# Fitting a minibinder to a helical patch of a sugar transferase

The surface this binder covers is mostly helical, with tryptophans, methionines and other nonpolar side chains bordered by arginines. It belongs to N-acetylglucosaminyldiphosphoundecaprenol N-acetyl-beta-D-mannosaminyltransferase from Bacillota. Nothing here was measured: all structures and outcomes are computational predictions.

Target sequence: MNKRISVLSVPIDCVTMDEAVQRILQLTEQPGLHLVATANAEMVMLANENPTLHSILNNASLVVPDGAGILWAAERQGEHVPERVTGVDVTKELFKVAATHQIPVYCLGAAPGVAQRAIDNVSAQVGVLNIAGIHDGFFDSAEEQEIIKSIADSKAKLVFVALGVPKQEQWIAEKLSHLDGVVAIGIGGSFDVLAGNIPRAPEWMQQNRLEWLYRLYLEPQRIGRMLAIPKFMWTVIRNK

Starting binder, 70 residues: MLSEEGREFLEYLEDLLDYIERNDDEDDLEEYVLAWILVFKEEIAGDNPEEVAEFTEAAEELAEEYRRRR

This is the structural model for those sequences.
Amino acid sequence: MNKRISVLSVPIDCVTMDEAVQRILQLTEQPGLHLVATANAEMVMLANENPTLHSILNNASLVVPDGAGILWAAERQGEHVPERVTGVDVTKELFKVAATHQIPVYCLGAAPGVAQRAIDNVSAQVGVLNIAGIHDGFFDSAEEQEIIKSIADSKAKLVFVALGVPKQEQWIAEKLSHLDGVVAIGIGGSFDVLAGNIPRAPEWMQQNRLEWLYRLYLEPQRIGRMLAIPKFMWTVIRNK
Amino acid sequence: MLSEEGREFLEYLEDLLDYIERNDDEDDLEEYVLAWILVFKEEIAGDNPEEVAEFTEAAEELAEEYRRRR
């Protein structure tokens, strides 16, 4: 089926977008909970510092190549990954396929209202979605139990989890493990992108190559993700 | 005068920029260059401000070369 390689002991599936989507559809028809991860340099580096995340990724049903750094590392190992399968793009494709086949979808995460706006925007493009449920990512322990029950009762086959790395992967593995015939995928900030919540820098900043600074202004914690790629590549180099 | 590690690390920035140019033009060149300089300063150069300055200059020259291609 799909070739699976290892990058700093994290599995990466050498799949195109079409192959990823088809594999996910197949997994919805197989028993058990199937975790899908979108691996980039940051996730790989976190997994090497976090044994729980490392174990989750090594047991994941699919780990798609979500970053230029991942593809670079594969090429350095003599492997070829034909394209990036970004978390946002695979999310868009899964919504499209879900609309076509009326696959029940549950959307968890992001700020209040964001997932709904993402659903509305996507539905305008791909048609009527079968939304089995929706909840933002801001919940306490009592609400968490209600959400877990809601996901199970909803008969969702595809669960998008936007709680951020590594929380989303750990949450899926810890809280949804008893679900059957379900694919759960950690999607990071994809709801924010699909909702249109990512403003562009003012034109003068774009013209002066300052859009990176605008992005840092909007999201200061971005600095860690920004630095993850060179750290990842330096680590790959030193480990041969 | 870059160290061997400095030259090697700069070559990997070049490798990444070449890969991005071939496969994905949505990435921000300036963000990568800054990230490389910061990681070189913090993780590789030690307390060697002259080498950090040399690396910064070399990285910016590389970035200018790539800007002319785009």
């Amino acid at each position: 089926m799909n070739k699976r390689i290892s990058v700093l002991s994290v599995p990466i599936d050498c799949v195109t977008m079409d192959e990823a989507v088809q594999r996910i559809l197949q997994l919805t028809e197989q028993p058990g909970l199937h975790l899908v991860a979108t691996a980039n340099a940051e996730m790989v580096m976190l997994a090497n510092e976090n044994p729980t995340l490392h174990s989750i990724l090594n047991n994941a049903s699919l780990v798609v190549p979500d970053g230029a750094g991942i593809l670079w590392a594969a090429e350095r190992q003599g492997e070829h990954v034909p394209e990036r399968v970004t978390g946002v793009d695979v999310t868009k494709e899964l919504f499209k396929v879900a609309a076509t086949h009326q696959i029940p979808v549950y959307c968890l995460g992001a700020a209040p209202g964001v997932a709904q706006r993402a659903i509305d925007n996507v539905s305008a493009q791909v048609g009527v979605l079968n939304i089995a449920g929706i909840h933002d990512g801001f919940f306490d322990s009592a609400e968490e139990q209600e959400i877990i029950k809601s996901i199970a009762d909803s008969k969702a086959k595809l669960v998008f989890v936007a709680l951020g790395v590594p929380k989303q992967e750990q949450w899926i593995a810890e809280k949804l493990s008893h679900l059957d015939g379900v694919v759960a995928i950690g999607i990071g900030g994809s709801f924010d992108v699909l909702a249109g919540n990512i403003p562009r820098a003012p034109e003068w900043m774009q013209q002066n190559r300052l859009e990176w600074l605008y992005r840092l202004y909007l999201e200061p914690q971005r600095i860690g993700r920004m630095l993850a790629i060179p750290k990842f590549m330096w680590t790959v180099i030193r480990n041969k | 005068m870059l160290s061997e590690e400095g030259r090697e690390f700069l070559e990997y920035l070049e490798d990444l920029l070449d890969y991005i140019e071939r496969n994905d033009d949505e990435d921000d060149l300036e963000e990568y260059v800054l990230a490389w300089i910061l990681v070189f300063k913090e993780e590789i150069a030690g307390d060697n401000p002259e080498e950090v300055a040399e690396f910064t200059e070399a990285a910016e020259e590389l970035a200018e070369e790539y800007r002319r291609r785009r």

Each design is compared with the baseline, the best design so far. Swaps are always in the binder, and the residues they touch are the target's.

## The charged rim and the nonpolar patch

Problem: Binder E30 and E31 form salt bridges, the first with target R209 and the second with R215 and R222, while Y32 rests on I229. What do E30->Y, E31->L and Y32->M do together?

Solution: The design ranks lower. All three still pack against the target, but uncharged side chains cannot keep those bridges, which is the likely cost.

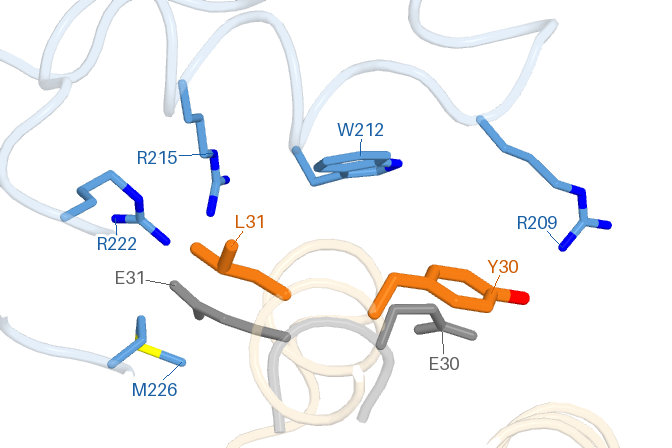
E31->L and E30->Y near target R209, W212, R215, R222 and M226, with old side chains gray, new ones orange and target residues blue. Dashes in these pictures mark polar contacts in a single prediction; the text goes by what most predictions agree on, which may be fewer bonds.

Problem: Binder Y12 touches W72 and I237 and hydrogen-bonds to R76, E30 pairs with R209, and A35 sits against M226, L227 and P230. How do Y12->M, E30->L and A35->R fare?

Solution: They rank far lower, and no reliable binding arrangement emerges. Forcing a long, charged arginine into alanine's nonpolar niche is one plausible cause.

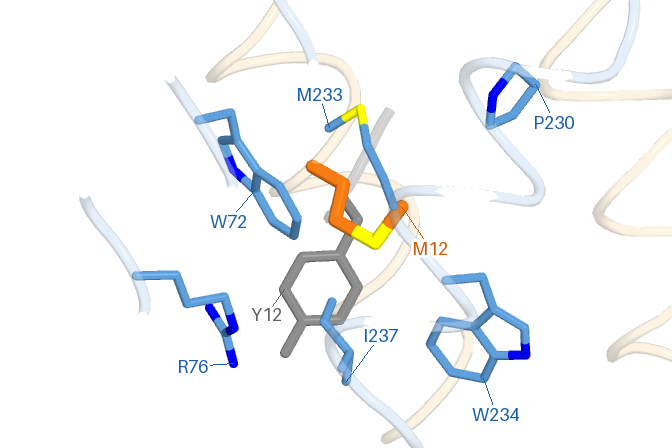
Y12->M beside target W72, R76, M233 and I237.

Problem: Binder F9 lies on P230 and W234. What if F9->I joins Y12->M and E30->W, which replace the partners of R76 and R209?

Solution: The result is inferior by the score. I9 misses P230, M12 shifts to M233, W234 and I237, and W30 touches only W212. The lost hydrogen bond and salt bridge may both contribute.

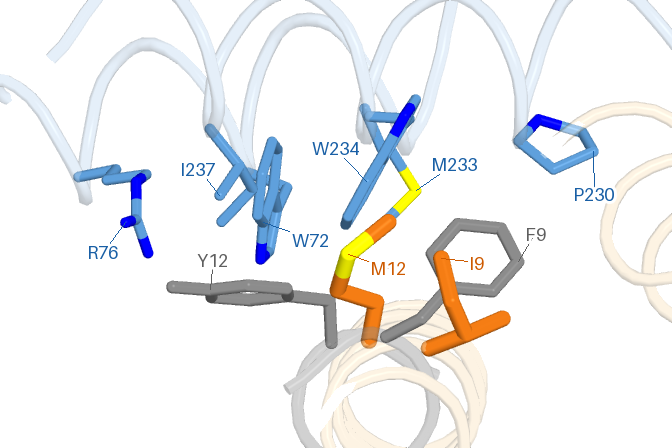
Y12->M and F9->I among target W72, R76, P230 and W234.

## Helices 2 and 3

Problem: Binder L38 rests on L227, and R67 lies against the like-charged R209. What follows from L38->A and R67->A?

Solution: This pair ranks lower. A38 only grazes L227, A67 has no lasting contact, and binder L16 loses A68 and M233. Lost packing probably outweighs any relief from repulsion.

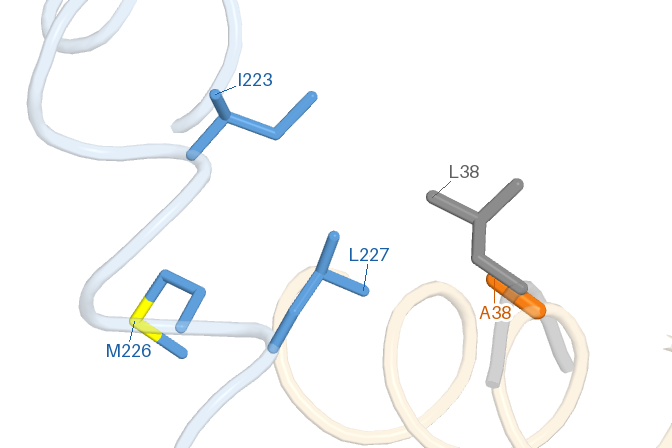
L38->A next to target I223, M226 and L227.

Problem: Binder L34 touches W212 and M226. What does L34->A do alone?

Solution: It ranks higher and becomes the baseline. A34 keeps only W212, so the contacts offer no clear reason for the gain.

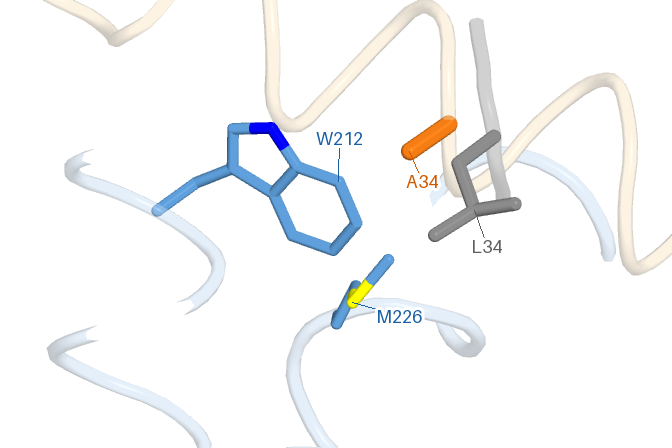
L34->A facing target W212 and M226.

Problem: Binder E31 bridges to R215 and R222, and L38 meets L227. How does the design respond to E31->I with L38->V?

Solution: It is far inferior by the score. I31 still packs on W212 and M226, and V38 on L227, but both bridges vanish. Charge loss is a likely cause, and these beta-branched residues also suit helices less well.

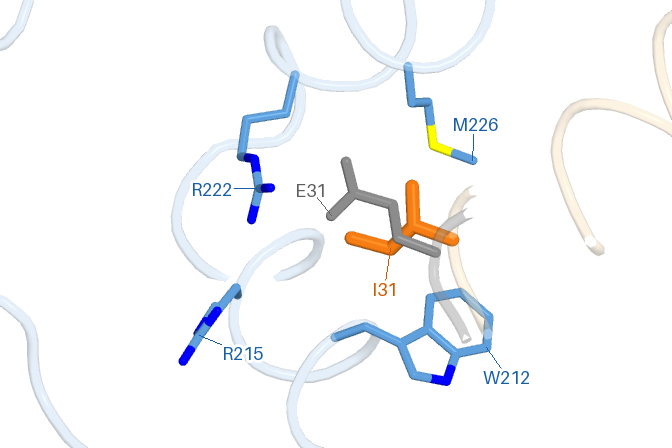
E31->I among target W212, R215, R222 and M226.

Problem: Binder R67 still neighbors R209. What is the effect of R67->S by itself?

Solution: The design ranks lower. Serine scarcely reaches R209, suggesting that arginine's long chain offers useful packing here despite its charge.

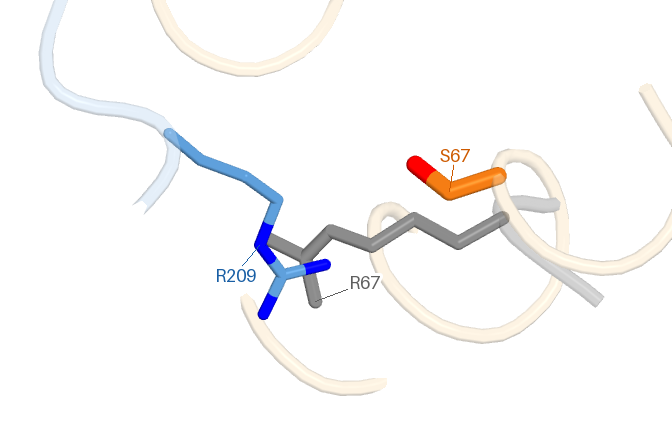
R67->S near target R209.

Problem: Binder E8 brushes W234, I237 and K240, while V39 contacts L227, P230 and K231. Where do E8->Q and V39->I land?

Solution: They rank far lower. Q8 has no stable contact and I39 loses L227. Binder E5 and F9 also lose contacts while Y19 gains some, so the extra bulk at 39 may tilt the binder.

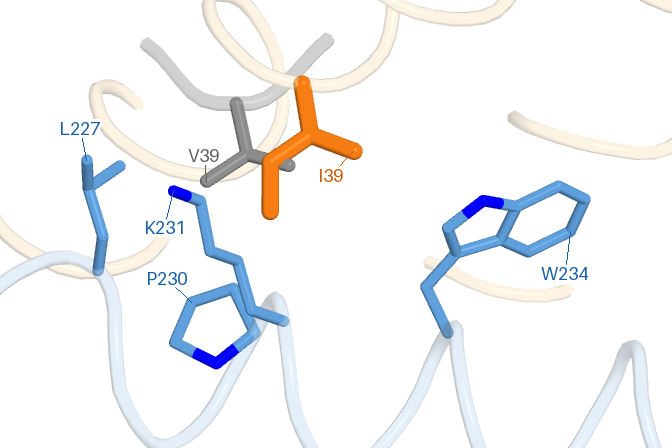
V39->I against target L227, P230, K231 and W234.

## Helix 1 and the rim

Problem: Binder N23 has no consistent partner. What comes of N23->R?

Solution: It ranks about level, and the baseline stays. R23 hydrogen-bonds to the backbone of P82, but such a peripheral bond probably adds little over bonding to water.

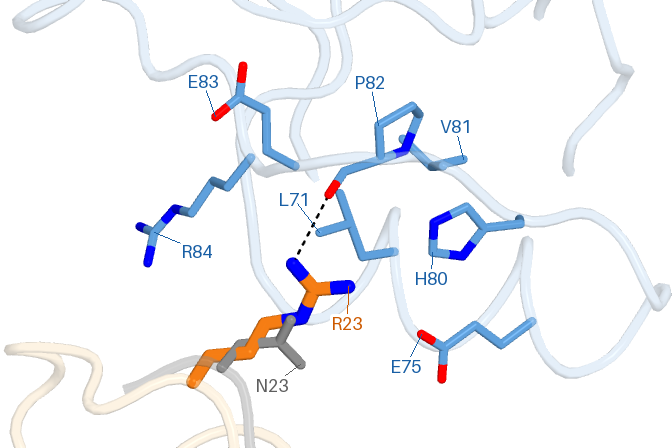
N23->R near target H80, V81 and P82.

Problem: Binder Y19 lies against L71 and E75. What happens when Y19->F removes its hydroxyl?

Solution: The ranking is essentially unchanged, so the swap is not kept. F19 retains both contacts and adds A68, suggesting that the hydroxyl is dispensable.

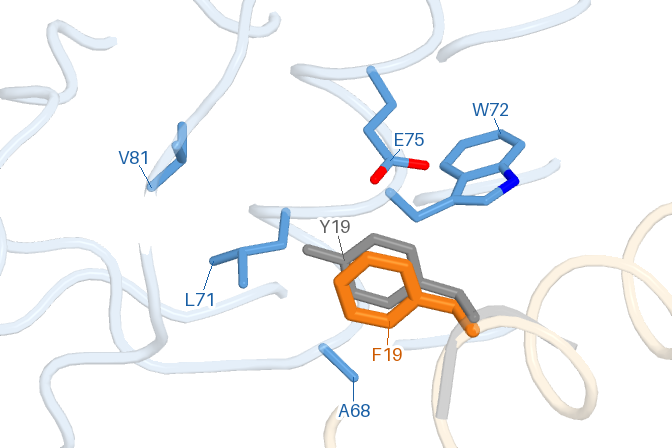
Y19->F beside target A68, L71 and E75.

Problem: Binder E5 lies on W234 and pairs with R238, and E30 pairs with R209. How do E5->S and E30->A compare?

Solution: They are inferior by the score. S5 barely reaches its partners, and A30 touches R209 without a bridge. Binder E64 picks up R209, apparently without making good the losses.

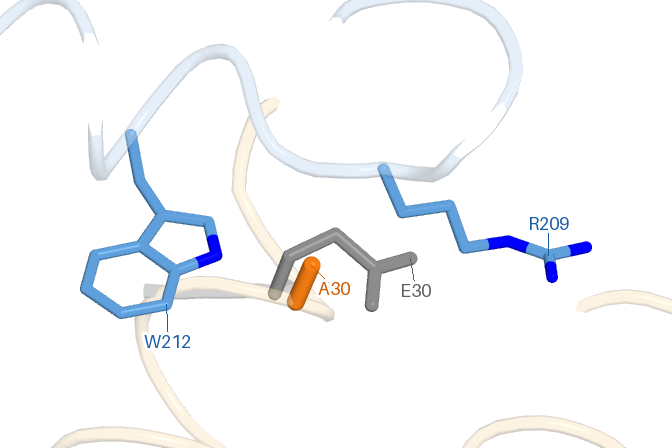
E30->A near target R209 and W212.

## Around the tryptophans

Problem: In this baseline, binder Y12 touches W234 and I237, Y19 touches L71 and E75, and A34 touches W212. What do Y12->L, Y19->F and A34->F produce?

Solution: The design ranks higher, and all three carry forward. L12 adds W72 and M233, F19 adds A68, and F34 adds M226. Y19->F was neutral alone, so the fit at 12 or 34 is the likelier source. Since alanine also outranked leucine at 34, size alone cannot explain that position.

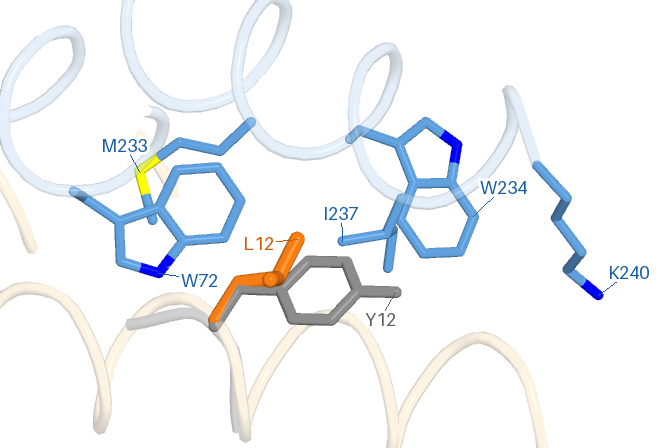
Y12->L among target W72, M233, W234 and I237.

Problem: Binder L38 meets L227, E43 pairs with K231, and I44 meets W234. What about L38->Y, E43->Y and I44->F?

Solution: The design ranks about the same and is set aside. Each ring keeps its predecessor's partner, with Y43 trading the salt bridge for a hydrogen bond. The added bulk seems to find no new surface.

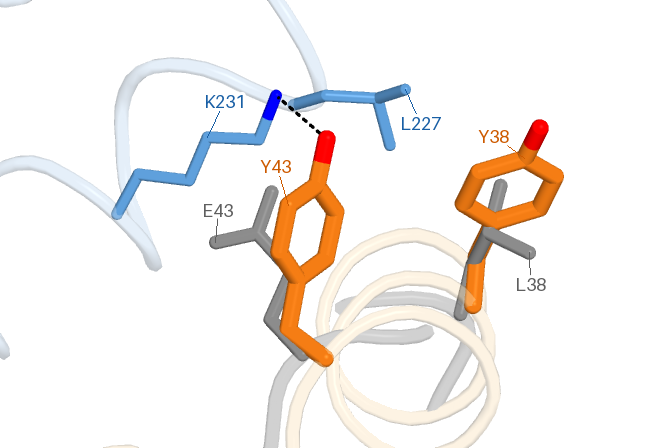
E43->Y and L38->Y beside target K231 and L227.

Problem: Binder L16 contacts A68 and M233, and loop residue D25 pairs with R84. How do L16->F and D25->L turn out?

Solution: This design is superior by the score and becomes the baseline. F16 adds G69, W72 and I229, and binder D15 and F19 also engage W72. L25 only skims A68 and R84, so the ring filling a nonpolar hollow is the likelier explanation, though neither swap is tested alone.

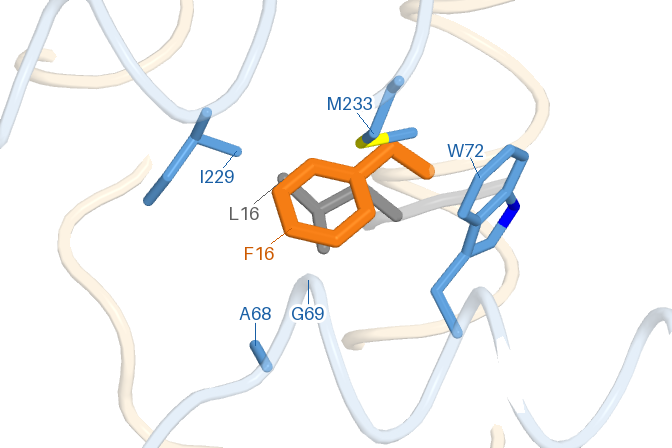
L16->F among target A68, G69, W72, I229 and M233.

Problem: Binder L12 contacts W72, M233, W234 and I237, I20 grazes A68, and R67 adjoins R209. What results from L12->N, I20->F and R67->N?

Solution: The trio ranks far lower. N12 loses both tryptophans, binder F16 loses W72, and F20 finds no steady partner, while N67 still touches R209. A polar amide probably fits poorly into the greasy site around 12.

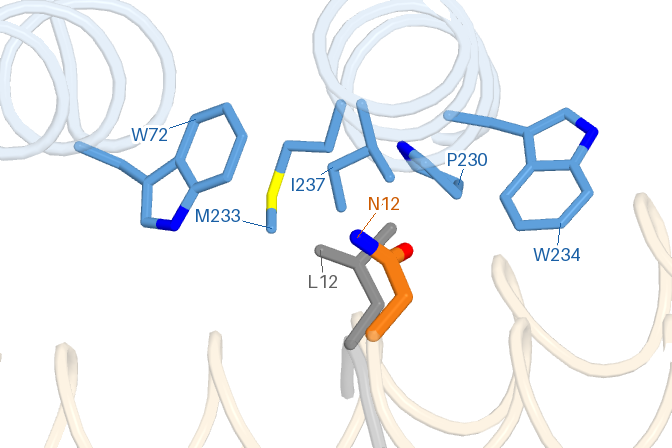
N12 replacing leucine, the swap L12->N, near target W72, M233, W234 and I237.

## The edges of the interface

Problem: Binder L25 skims A68 and R84, E43 pairs with K231, and R67 lies on R209. What do L25->I, E43->D and R67->P change?

Solution: The ranking holds about even, and the baseline remains. I25 behaves like leucine, the shorter D43 hardly reaches K231, and P67 leaves the target. Binder R68 now lies against R209, perhaps supplying the packing lost at 67.

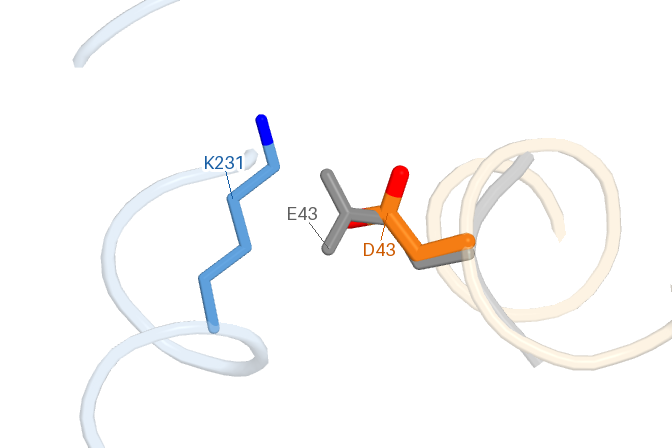
E43->D near target K231.

## What the target wants

The best design carries Y12->L, L16->F, Y19->F, D25->L and L34->F, the last by way of alanine. It ranks far higher than the start, with a confidently predicted interface.

Final binder: MLSEEGREFLELLEDFLDFIERNDLEDDLEEYVFAWILVFKEEIAGDNPEEVAEFTEAAEELAEEYRRRR

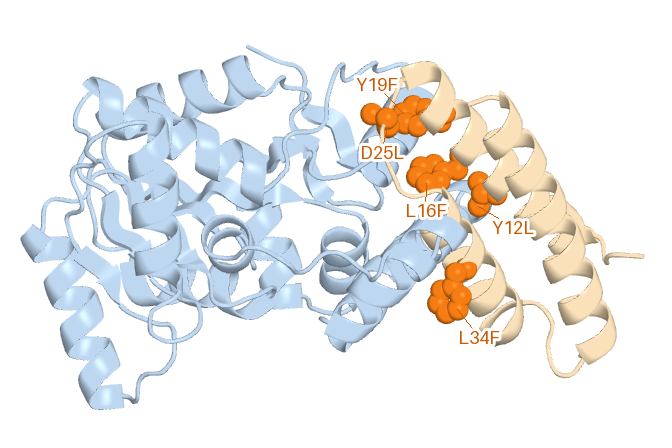
The final complex, with the target pale blue, the binder pale orange and side chains that differ from the start as orange spheres.

The predictions favor a nonpolar center. Binder L12, F16 and F19 gather around target W72, F9 covers P230 and W234, and W36 lies on I229, P230 and M233. Phenylalanine at 34 meets W212 and M226, though alanine is also accepted there. Compact A35 and V39 suit the surface near P230, with leucine or tyrosine at 38 reaching L227.

At the rim, the predictions favor acids facing the target's arginines, especially binder E31 for R215 and R222 and E30 for R209. A binder arginine at 67 or 68 appears useful against R209 despite the like charge, while positions 23 and 43 look tolerant.

The swaps to avoid, inferred mostly from combined changes, are those that remove the acids at 30 and 31, put a polar amide at 12, enlarge 35 or 39, or shrink 38.